Mutations in a nanobody designed against a Sphingomonadales PAS domain-containing protein

The nanobody (VHH) covers a surface of its target, a PAS domain-containing protein from Sphingomonadales, where β-strands meet neighbouring helices and loops. The strands present aliphatic side chains interspersed with histidines and serines, while the helices and loops carry several aspartates and arginines. The structures and effects on binding described here come from prediction, so they are plausible estimates and not measurements.

Target sequence: MRPTEPLPLHHSWPLHDLHQHLASATLDDHTARDDEALAERGLGLWHCDLGDNSLSWTSGVYDLFGIERDMVVPRDLAVSLYAPDSREAMERLRAYAIRHRRGFTLDVEIRPLDGGDCTMRLITAPILKGAQVIALHGVKQFLPRGSAASRGLDPTIFVLP

Starting nanobody sequence: EVQLVESGGGLVQPGGSLRLSCAASGFSLGFVNMAWYRQAPGKGRELVAGINILGSTGYADSVKGRFTISRDNAKNTLYLQMNSLRPEDTAVYYCAALFPSRWGRLLTVDYWGQGTLVTVSS

In silico complex, binder last:
Amino acid sequence: MRPTEPLPLHHSWPLHDLHQHLASATLDDHTARDDEALAERGLGLWHCDLGDNSLSWTSGVYDLFGIERDMVVPRDLAVSLYAPDSREAMERLRAYAIRHRRGFTLDVEIRPLDGGDCTMRLITAPILKGAQVIALHGVKQFLPRGSAASRGLDPTIFVLP
Amino acid sequence: EVQLVESGGGLVQPGGSLRLSCAASGFSLGFVNMAWYRQAPGKGRELVAGINILGSTGYADSVKGRFTISRDNAKNTLYLQMNSLRPEDTAVYYCAALFPSRWGRLLTVDYWGQGTLVTVSS
Repeated sequence: MRPTEPLPLHHSWPLHDLHQHLASATLDDHTARDDEALAERGLGLWHCDLGDNSLSWTSGVYDLFGIERDMVVPRDLAVSLYAPDSREAMERLRAYAIRHRRGFTLDVEIRPLDGGDCTMRLITAPILKGAQVIALHGVKQFLPRGSAASRGLDPTIFVLP
Repeated sequence: EVQLVESGGGLVQPGGSLRLSCAASGFSLGFVNMAWYRQAPGKGRELVAGINILGSTGYADSVKGRFTISRDNAKNTLYLQMNSLRPEDTAVYYCAALFPSRWGRLLTVDYWGQGTLVTVSS
């Protein structure tokens, strides 16, 4: 696949439709600091600073990867936990999103440190300073057994308004 | 650059209502937890209301039943509807975007708005 070929736009969705692209979940009336409630539903928030690739995760992301909470996790380690085909698709789509200031959704296979390969929904959106993407952030969500996983480039791409 | 710009504050009598708005730019507020904080004179900032990425909301006990947080992802705007206002609601109200901490797992407020003053007095 040549790097200049466009990704299929039919995988894109507007950001205001976010809840339509998350696996069905219901949350209690908790504040924005309700880390445990999200983690109990298999959801975590994440942030990556593009200046140094430092990662920040809430509890649900640590749980997804089988990593002890509150550890500093280098991006290389996190990426190594993706199954190879999922890693390749994610890295290619990530580079596209940064270049074009777009977000994406991709279902990936991961191999957590505590065992038990599983499917994770990766939702990524850029954070901008002017025209530059300075960070990526989004949601990582556990998908139940039997969910179809994208093993190739079957992503959803969206553009910030 | 990430910006949060509040508006809608003002002077209102007890029992009155106000609607605060917070326009976000540089990120999509649908992908982060968002919150309203307030700071009364001589006090620290306190959480008033929050909304998570799935639309679930939470409120401080002092405002439950009177305040409603909401958002419009298409307009990238957060709202706080404040009803049955009391003098103790007088404060500067801040919009906040909560991102995962760079140190540990707790969410932190990485971006604040400039604040909008709400004064409730006779």

Residues are numbered sequentially along each chain, not by an antibody scheme. Each candidate is made from, and compared with, the best design so far, called the reference.

(1) The first candidate combines F31L in CDR1 with I53V in CDR2 and is predicted to be highly advantageous. The starting design cannot be placed reliably on the target, whereas this candidate adopts a defined pose. Binder Leu31 rests on target strand residues Ile123, Gly138 and Val139, and binder Val53 lies against target Leu38 and Leu45. Both side chains become smaller while staying hydrophobic, which may help them fit these nonpolar patches, although their effects cannot be separated. The candidate becomes the reference.

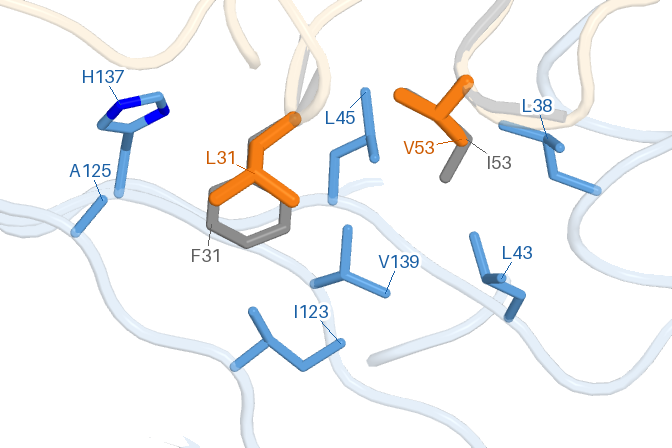
F31L and I53V near target Leu38, Leu45, Ile123 and Val139, with the earlier binder superposed on the new pose, old side chains in gray, new ones in orange and target residues in blue. The close-ups each come from a single predicted structure, whose polar contacts are dashed; the text goes by what most predictions agree on, which may be fewer bonds.

(2) Y59S in CDR2 with R105V in CDR3 is predicted to be severely damaging. Binder position 59 makes no consistent contact as either tyrosine or serine. Binder Arg105, however, forms salt bridges with target Asp35 and Asp70, hydrogen-bonds to target Ser59 and lies along target Tyr62 and Arg69. A short, uncharged valine keeps none of these contacts, and the binder shifts. Loss of the arginine is the likelier cause, though it is not tested alone. Neither mutation is kept.

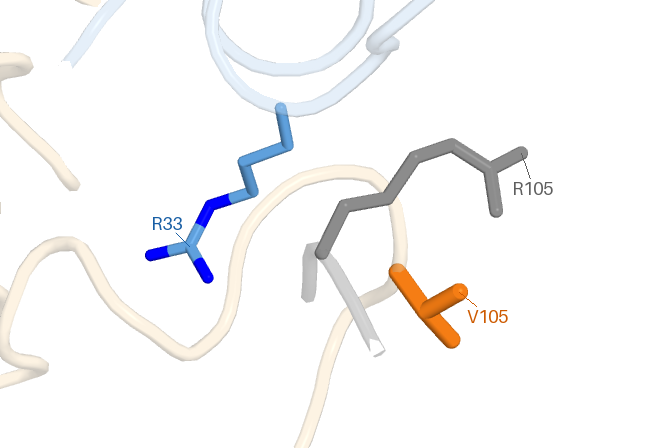
R105V and target Arg33, with the earlier binder superposed on the new pose.

(3) The pair V32I in CDR1 and N52I in CDR2 is predicted to be strongly damaging. Binder residue 32 only grazes target Leu45 and His137 in either form. Binder Asn52 sits against target Asp34, whereas Ile52 merely brushes target Thr31, Ala32 and Leu38. The pose shifts, and binder Leu31 gains target His137 while binder Val53 loses target Leu38. A branched nonpolar residue may suit the edge of this acidic helix poorly, but added bulk at position 32 could also contribute. The reference is unchanged.

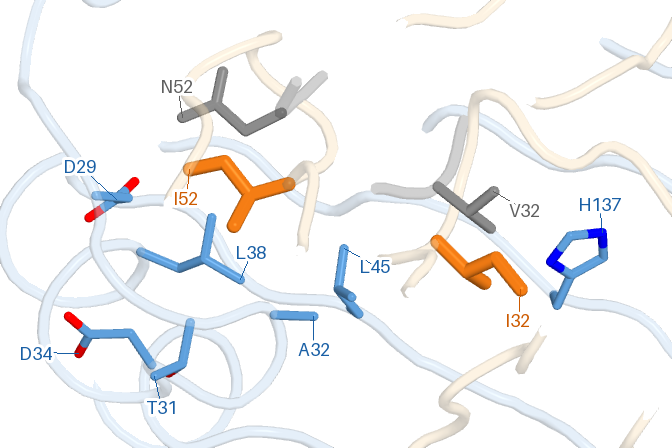
N52I and V32I with target Thr31, Ala32, Asp34, Leu38, Leu45 and His137.

(4) R102K in CDR3 is predicted to be tolerated, with no appreciable change. Binder Arg102 forms a salt bridge with target Asp52 and a hydrogen bond with target Ser54. Lysine keeps the charge but makes only glancing contact with target Asp49, Ser54 and Ser56, and the shifted pose loses a backbone hydrogen bond between binder Val2 and target Leu128. These particular polar contacts therefore appear dispensable. With nothing gained, the reference keeps Arg102.

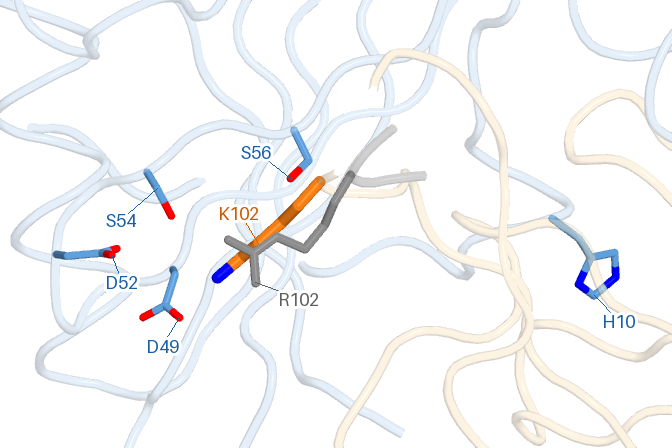
R102K with target Asp49, Asp52, Ser54 and Ser56.

(5) W103G in CDR3 is predicted to be tolerated, leaving the candidate about level with the reference. Neither tryptophan nor glycine engages the target consistently, which probably explains why so large a side chain can go. The pose adjusts and trades contacts: binder Asn52 moves from target Asp34 to Leu38, for example, and binder Leu98 gains target Arg33 while binder Pro100 loses target His47. The mutation is not carried forward.

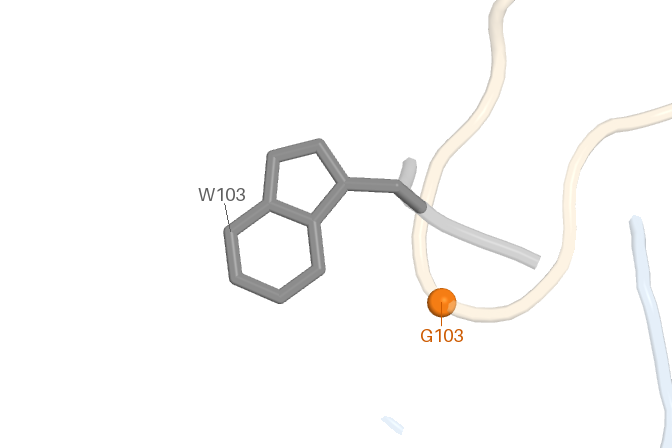
W103G, with the earlier binder superposed on the new pose and no target residue near enough to draw.

(6) Combining N33P in CDR1 with G104S in CDR3 is predicted to be damaging. Binder Asn33 lightly touches target Asp34, Leu38 and Leu45, and proline settles more firmly on Leu45. Binder residue 104 stays at the fringe of target Trp57 and Asp70. As the pose shifts, binder Ser56 reaches target Leu27, but binder Asn52 and Val53 lose target Asp34 and Leu38, respectively. Both mutations restrict the backbone, so either might disturb how the loops are presented. Both are discarded.

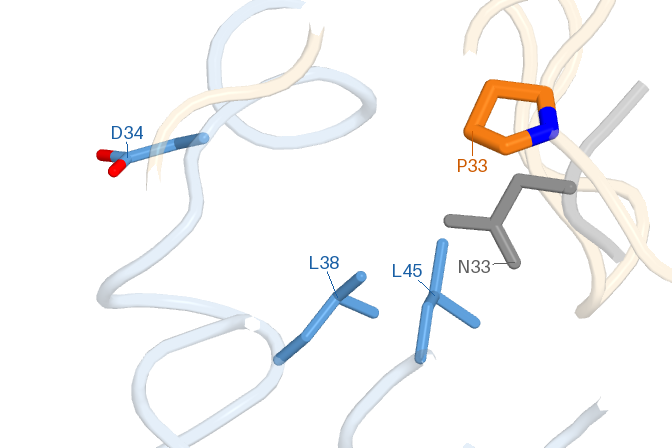
N33P with target Asp34, Leu38 and Leu45.

(7) L106G in CDR3 is predicted to be advantageous. Binder Leu106 has no stable partner, and glycine only skims target Asp35, Thr58 and Ser59. The main changes lie elsewhere in the shifted pose: binder Leu31 gains target Leu18, and binder Asn33 hydrogen-bonds to the backbone of target Ala32, while a few contacts lapse, including binder Asn52 with target Asp34. Removing an unused side chain and freeing the backbone beside binder Arg105 may let the nanobody settle better. This candidate becomes the reference.

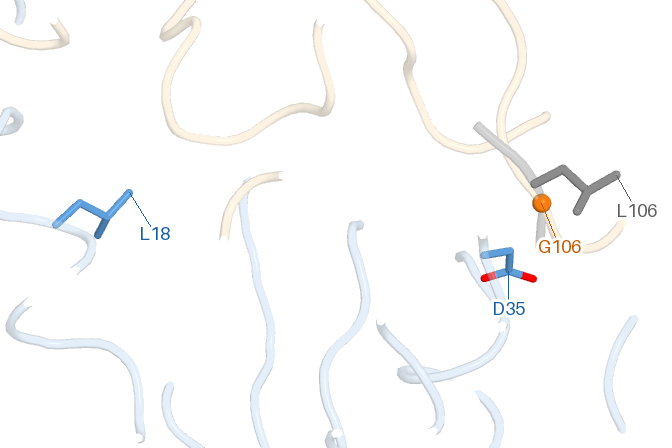
L106G with target Leu18 and Asp35.

(8) G26A and V32P, both in CDR1, are together predicted to be severely damaging. In the reference, binder Gly26 makes a backbone-to-backbone hydrogen bond with target Leu128, and binder Val32 makes only marginal contact. The candidate has no reliable pose. Replacing glycine narrows the accessible backbone angles, and proline removes an amide hydrogen, so either could distort CDR1. The reference stands.

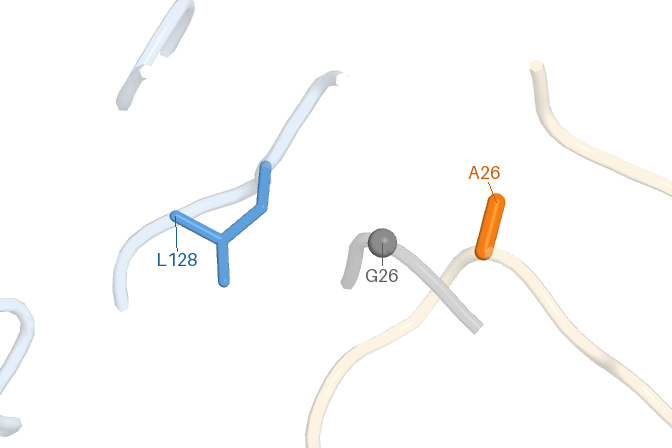
G26A with target Leu128.

(9) The candidate carrying L31F in CDR1 and L98D in CDR3 is predicted to be strongly damaging. Binder Phe31, the starting residue, keeps target Leu18, Ile123 and Ala125 and exchanges target Gly138 for Leu15 and Val139. Binder Asp98 turns a packing contact with target Arg33 into a salt bridge. Elsewhere, binder Asn52 replaces Asn33 at target Ala32, and binder Gly58 loses its backbone hydrogen bond to target His30. These contacts do not explain so large a decline, although a bulky ring or the cost of burying a carboxylate might. Neither mutation is retained.

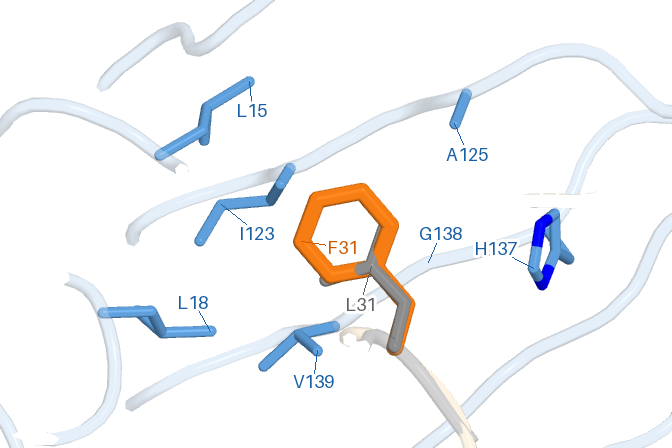
L31F with target Leu15, Leu18, Ile123, Ala125, Gly138 and Val139.

(10) V53W in CDR2 with R105S in CDR3 is predicted to be severely damaging. In the reference, binder Val53 nestles among target Leu38, Leu43 and Leu45, while binder Arg105 pairs with target Asp70 and lies against target Ser59, Tyr62 and Arg69. The candidate cannot be positioned with confidence. Tryptophan may be too large for the leucine cluster, and serine lacks the reach and charge of arginine, so either could be responsible. The reference is kept.

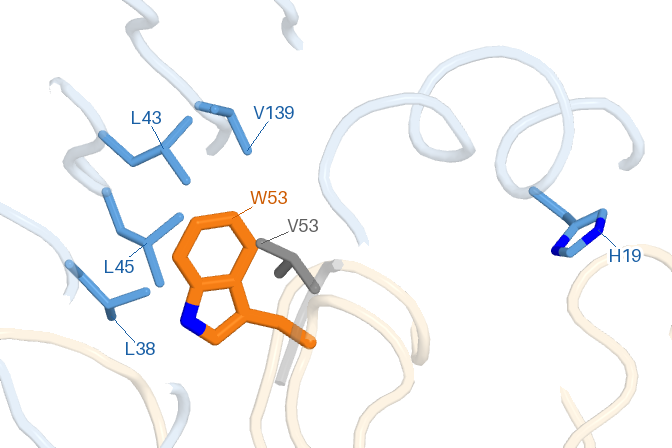
V53W with target His19, Leu38, Leu43, Leu45 and Val139.

(11) Introducing N33M in CDR1 and G106Q in CDR3 is predicted to be damaging. Binder Met33 gives up the asparagine's hydrogen bond to the backbone of target Ala32 and only grazes target Asp34 and Leu45. Binder Gln106 loses even the light contacts of glycine. The pose moves, separating binder Asn52, Gly58 and Leu98 from target Leu38, His30 and Arg33, respectively. The result fits a preference for asparagine at 33 or glycine at 106 without distinguishing them, and both mutations are dropped.

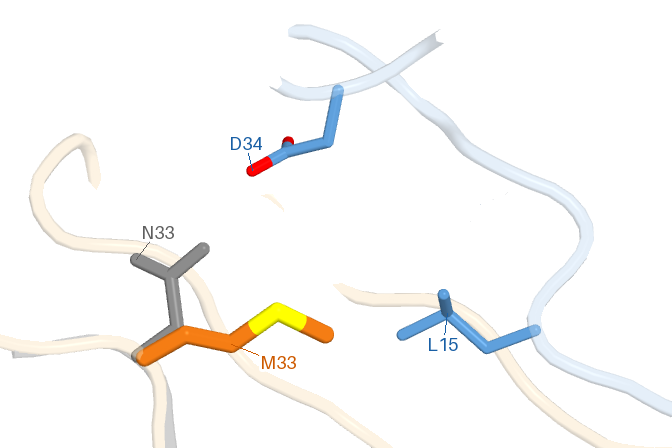
N33M with target Leu15 and Asp34, the earlier binder being superposed on the new pose.

(12) S56D and G58D, both in CDR2, are together predicted to be advantageous. Previously, binder Ser56 touches target Leu27 and hydrogen-bonds to the backbone of target Asp28, and binder Gly58 bonds to the backbone of target His30. Now binder Asp56 forms a salt bridge with target Arg41, and binder Asp58 forms another with target Arg33. Complementing the arginines of this helix plausibly outweighs the lost contacts, which include those of binder Leu98 and Leu107 with Arg33. Neither aspartate is tested alone, and both pass into the new reference.

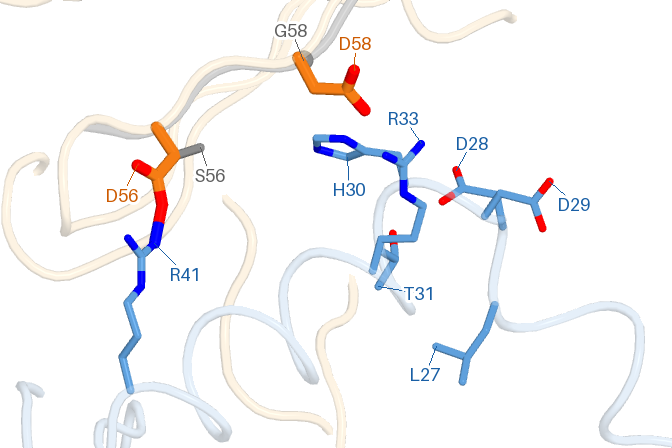
S56D and G58D with target Leu27, Asp28, His30, Arg33 and Arg41.

(13) S28L in CDR1 with P100T in CDR3 is predicted to be strongly damaging. Binder Leu28 preserves the serine's backbone hydrogen bond to target His137 and adds contacts with target Leu15, Ala125, Phe158 and Pro161. Binder Pro100 spans target Leu45, Trp46, His47, Ser56, Trp57 and Thr58, of which threonine retains only Trp46 and Ser56. Binder Phe99 also loses target His47, and binder Arg105 its packing against target Ser59 and Tyr62. Loosening of CDR3 is the likelier cause, although Leu28 may contribute. The candidate is set aside.

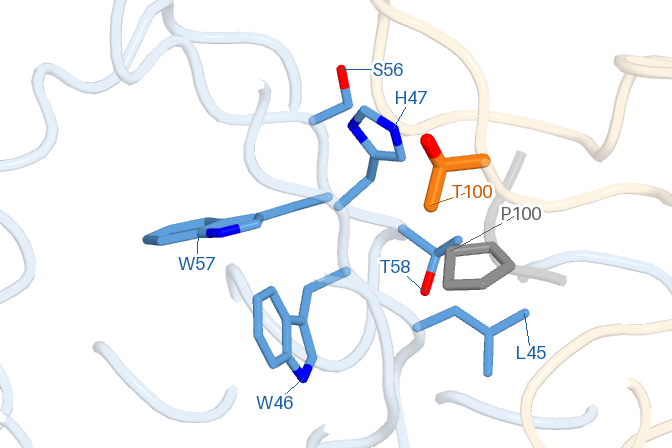
P100T with target Leu45, Trp46, His47, Ser56, Trp57 and Thr58.

(14) L107V in CDR3 is predicted to be tolerated and essentially neutral. Binder Leu107 leans on target Thr58, while the shorter valine has no lasting contact. This packing appears to contribute little, and the reference keeps leucine.

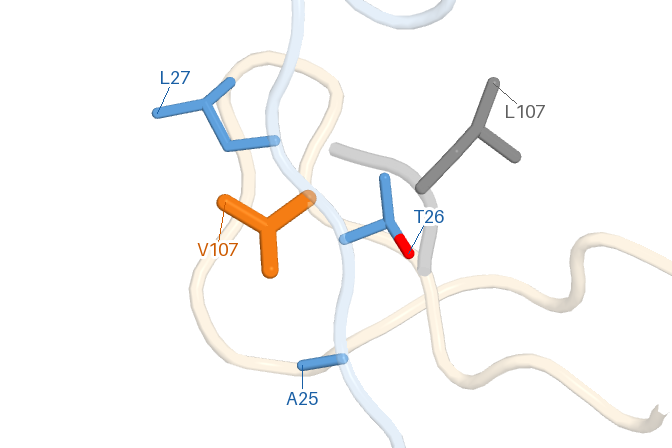
L107V with target Ala25, Thr26 and Leu27, the earlier binder being superposed on the new pose.

(15) P100V in CDR3, on its own, is predicted to be strongly damaging. Valine keeps most of the proline's partners, but both it and binder Phe99 lose target His47. Gains elsewhere, such as binder Leu31 against target Ala125, do not compensate. Threonine at this position is accompanied by the same losses, which suggests that the proline ring shapes CDR3 against the target strands in a way that a residue of similar size cannot. Proline stays in the reference.

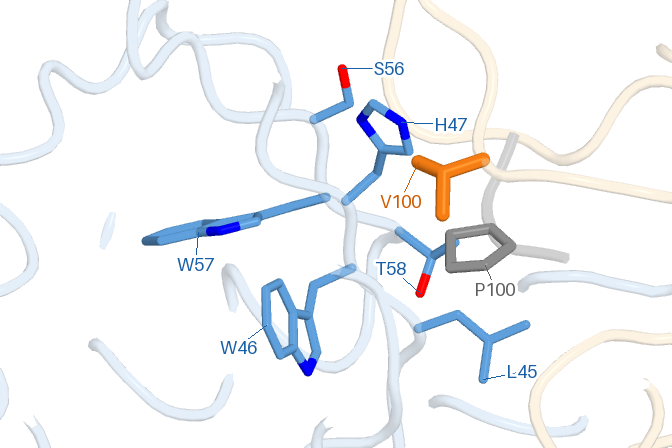
P100V with target Leu45, Trp46, His47, Ser56, Trp57 and Thr58.

(16) L31H and N33I, both in CDR1, are jointly predicted to be severely damaging. In the reference, binder Leu31 rests on target Ile123 and Gly138, and binder Asn33 sits loosely near target Asp34, Leu38 and Leu45. No dependable pose emerges for the candidate. A polar histidine ring may be ill suited to the nonpolar patch, and the branched isoleucine may alter the loop, but the effects are not separable. Neither mutation is adopted.

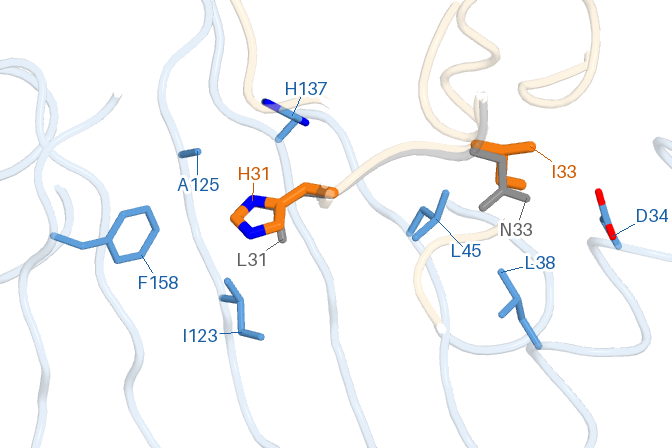
L31H and N33I superposed on the earlier design's pose, with target Asp34, Leu38, Leu45, Ile123, Ala125 and His137.

The best design overall is candidate 12, which carries F31L, I53V, S56D, G58D and L106G. Together these mutations are predicted to be highly advantageous relative to the start, and the interface is modelled with confidence.

Final nanobody sequence: EVQLVESGGGLVQPGGSLRLSCAASGFSLGLVNMAWYRQAPGKGRELVAGINVLGDTDYADSVKGRFTISRDNAKNTLYLQMNSLRPEDTAVYYCAALFPSRWGRGLTVDYWGQGTLVTVSS

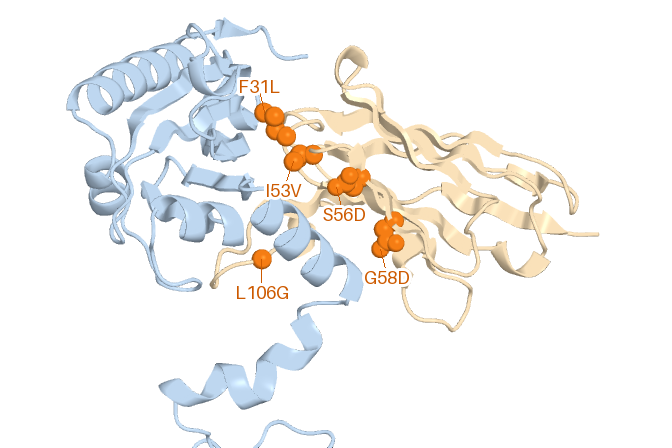
The final complex, with the target in pale blue, the binder in pale orange and side chains that differ from the start as orange spheres.

For this target, the predictions favor compact aliphatic side chains on the nonpolar patches: binder Leu31 on target Ile123 and Gly138, and binder Val53 and Leu54 at the cluster of target Leu38, Leu43 and Leu45. In CDR3 they favor Pro100 across the target strands, with binder Phe99 against target His47, and a flexible glycine at 106. Around this core they favor complementary charges, with binder Asp56 and Asp58 facing target Arg41 and Arg33, and binder Arg105 reaching target Asp70. Binder Gly26 and Ser28 add backbone hydrogen bonds to target Leu128 and His137, while binder positions 102, 103 and 107 accept the substitutions tried.

The predictions most directly disfavor replacing binder Pro100. On the less certain evidence of paired mutations, they also disfavor aromatic rings at binder positions 31 and 53, short uncharged residues at 105, nonpolar replacements for Asn33 or Asn52, and added backbone constraints in CDR1.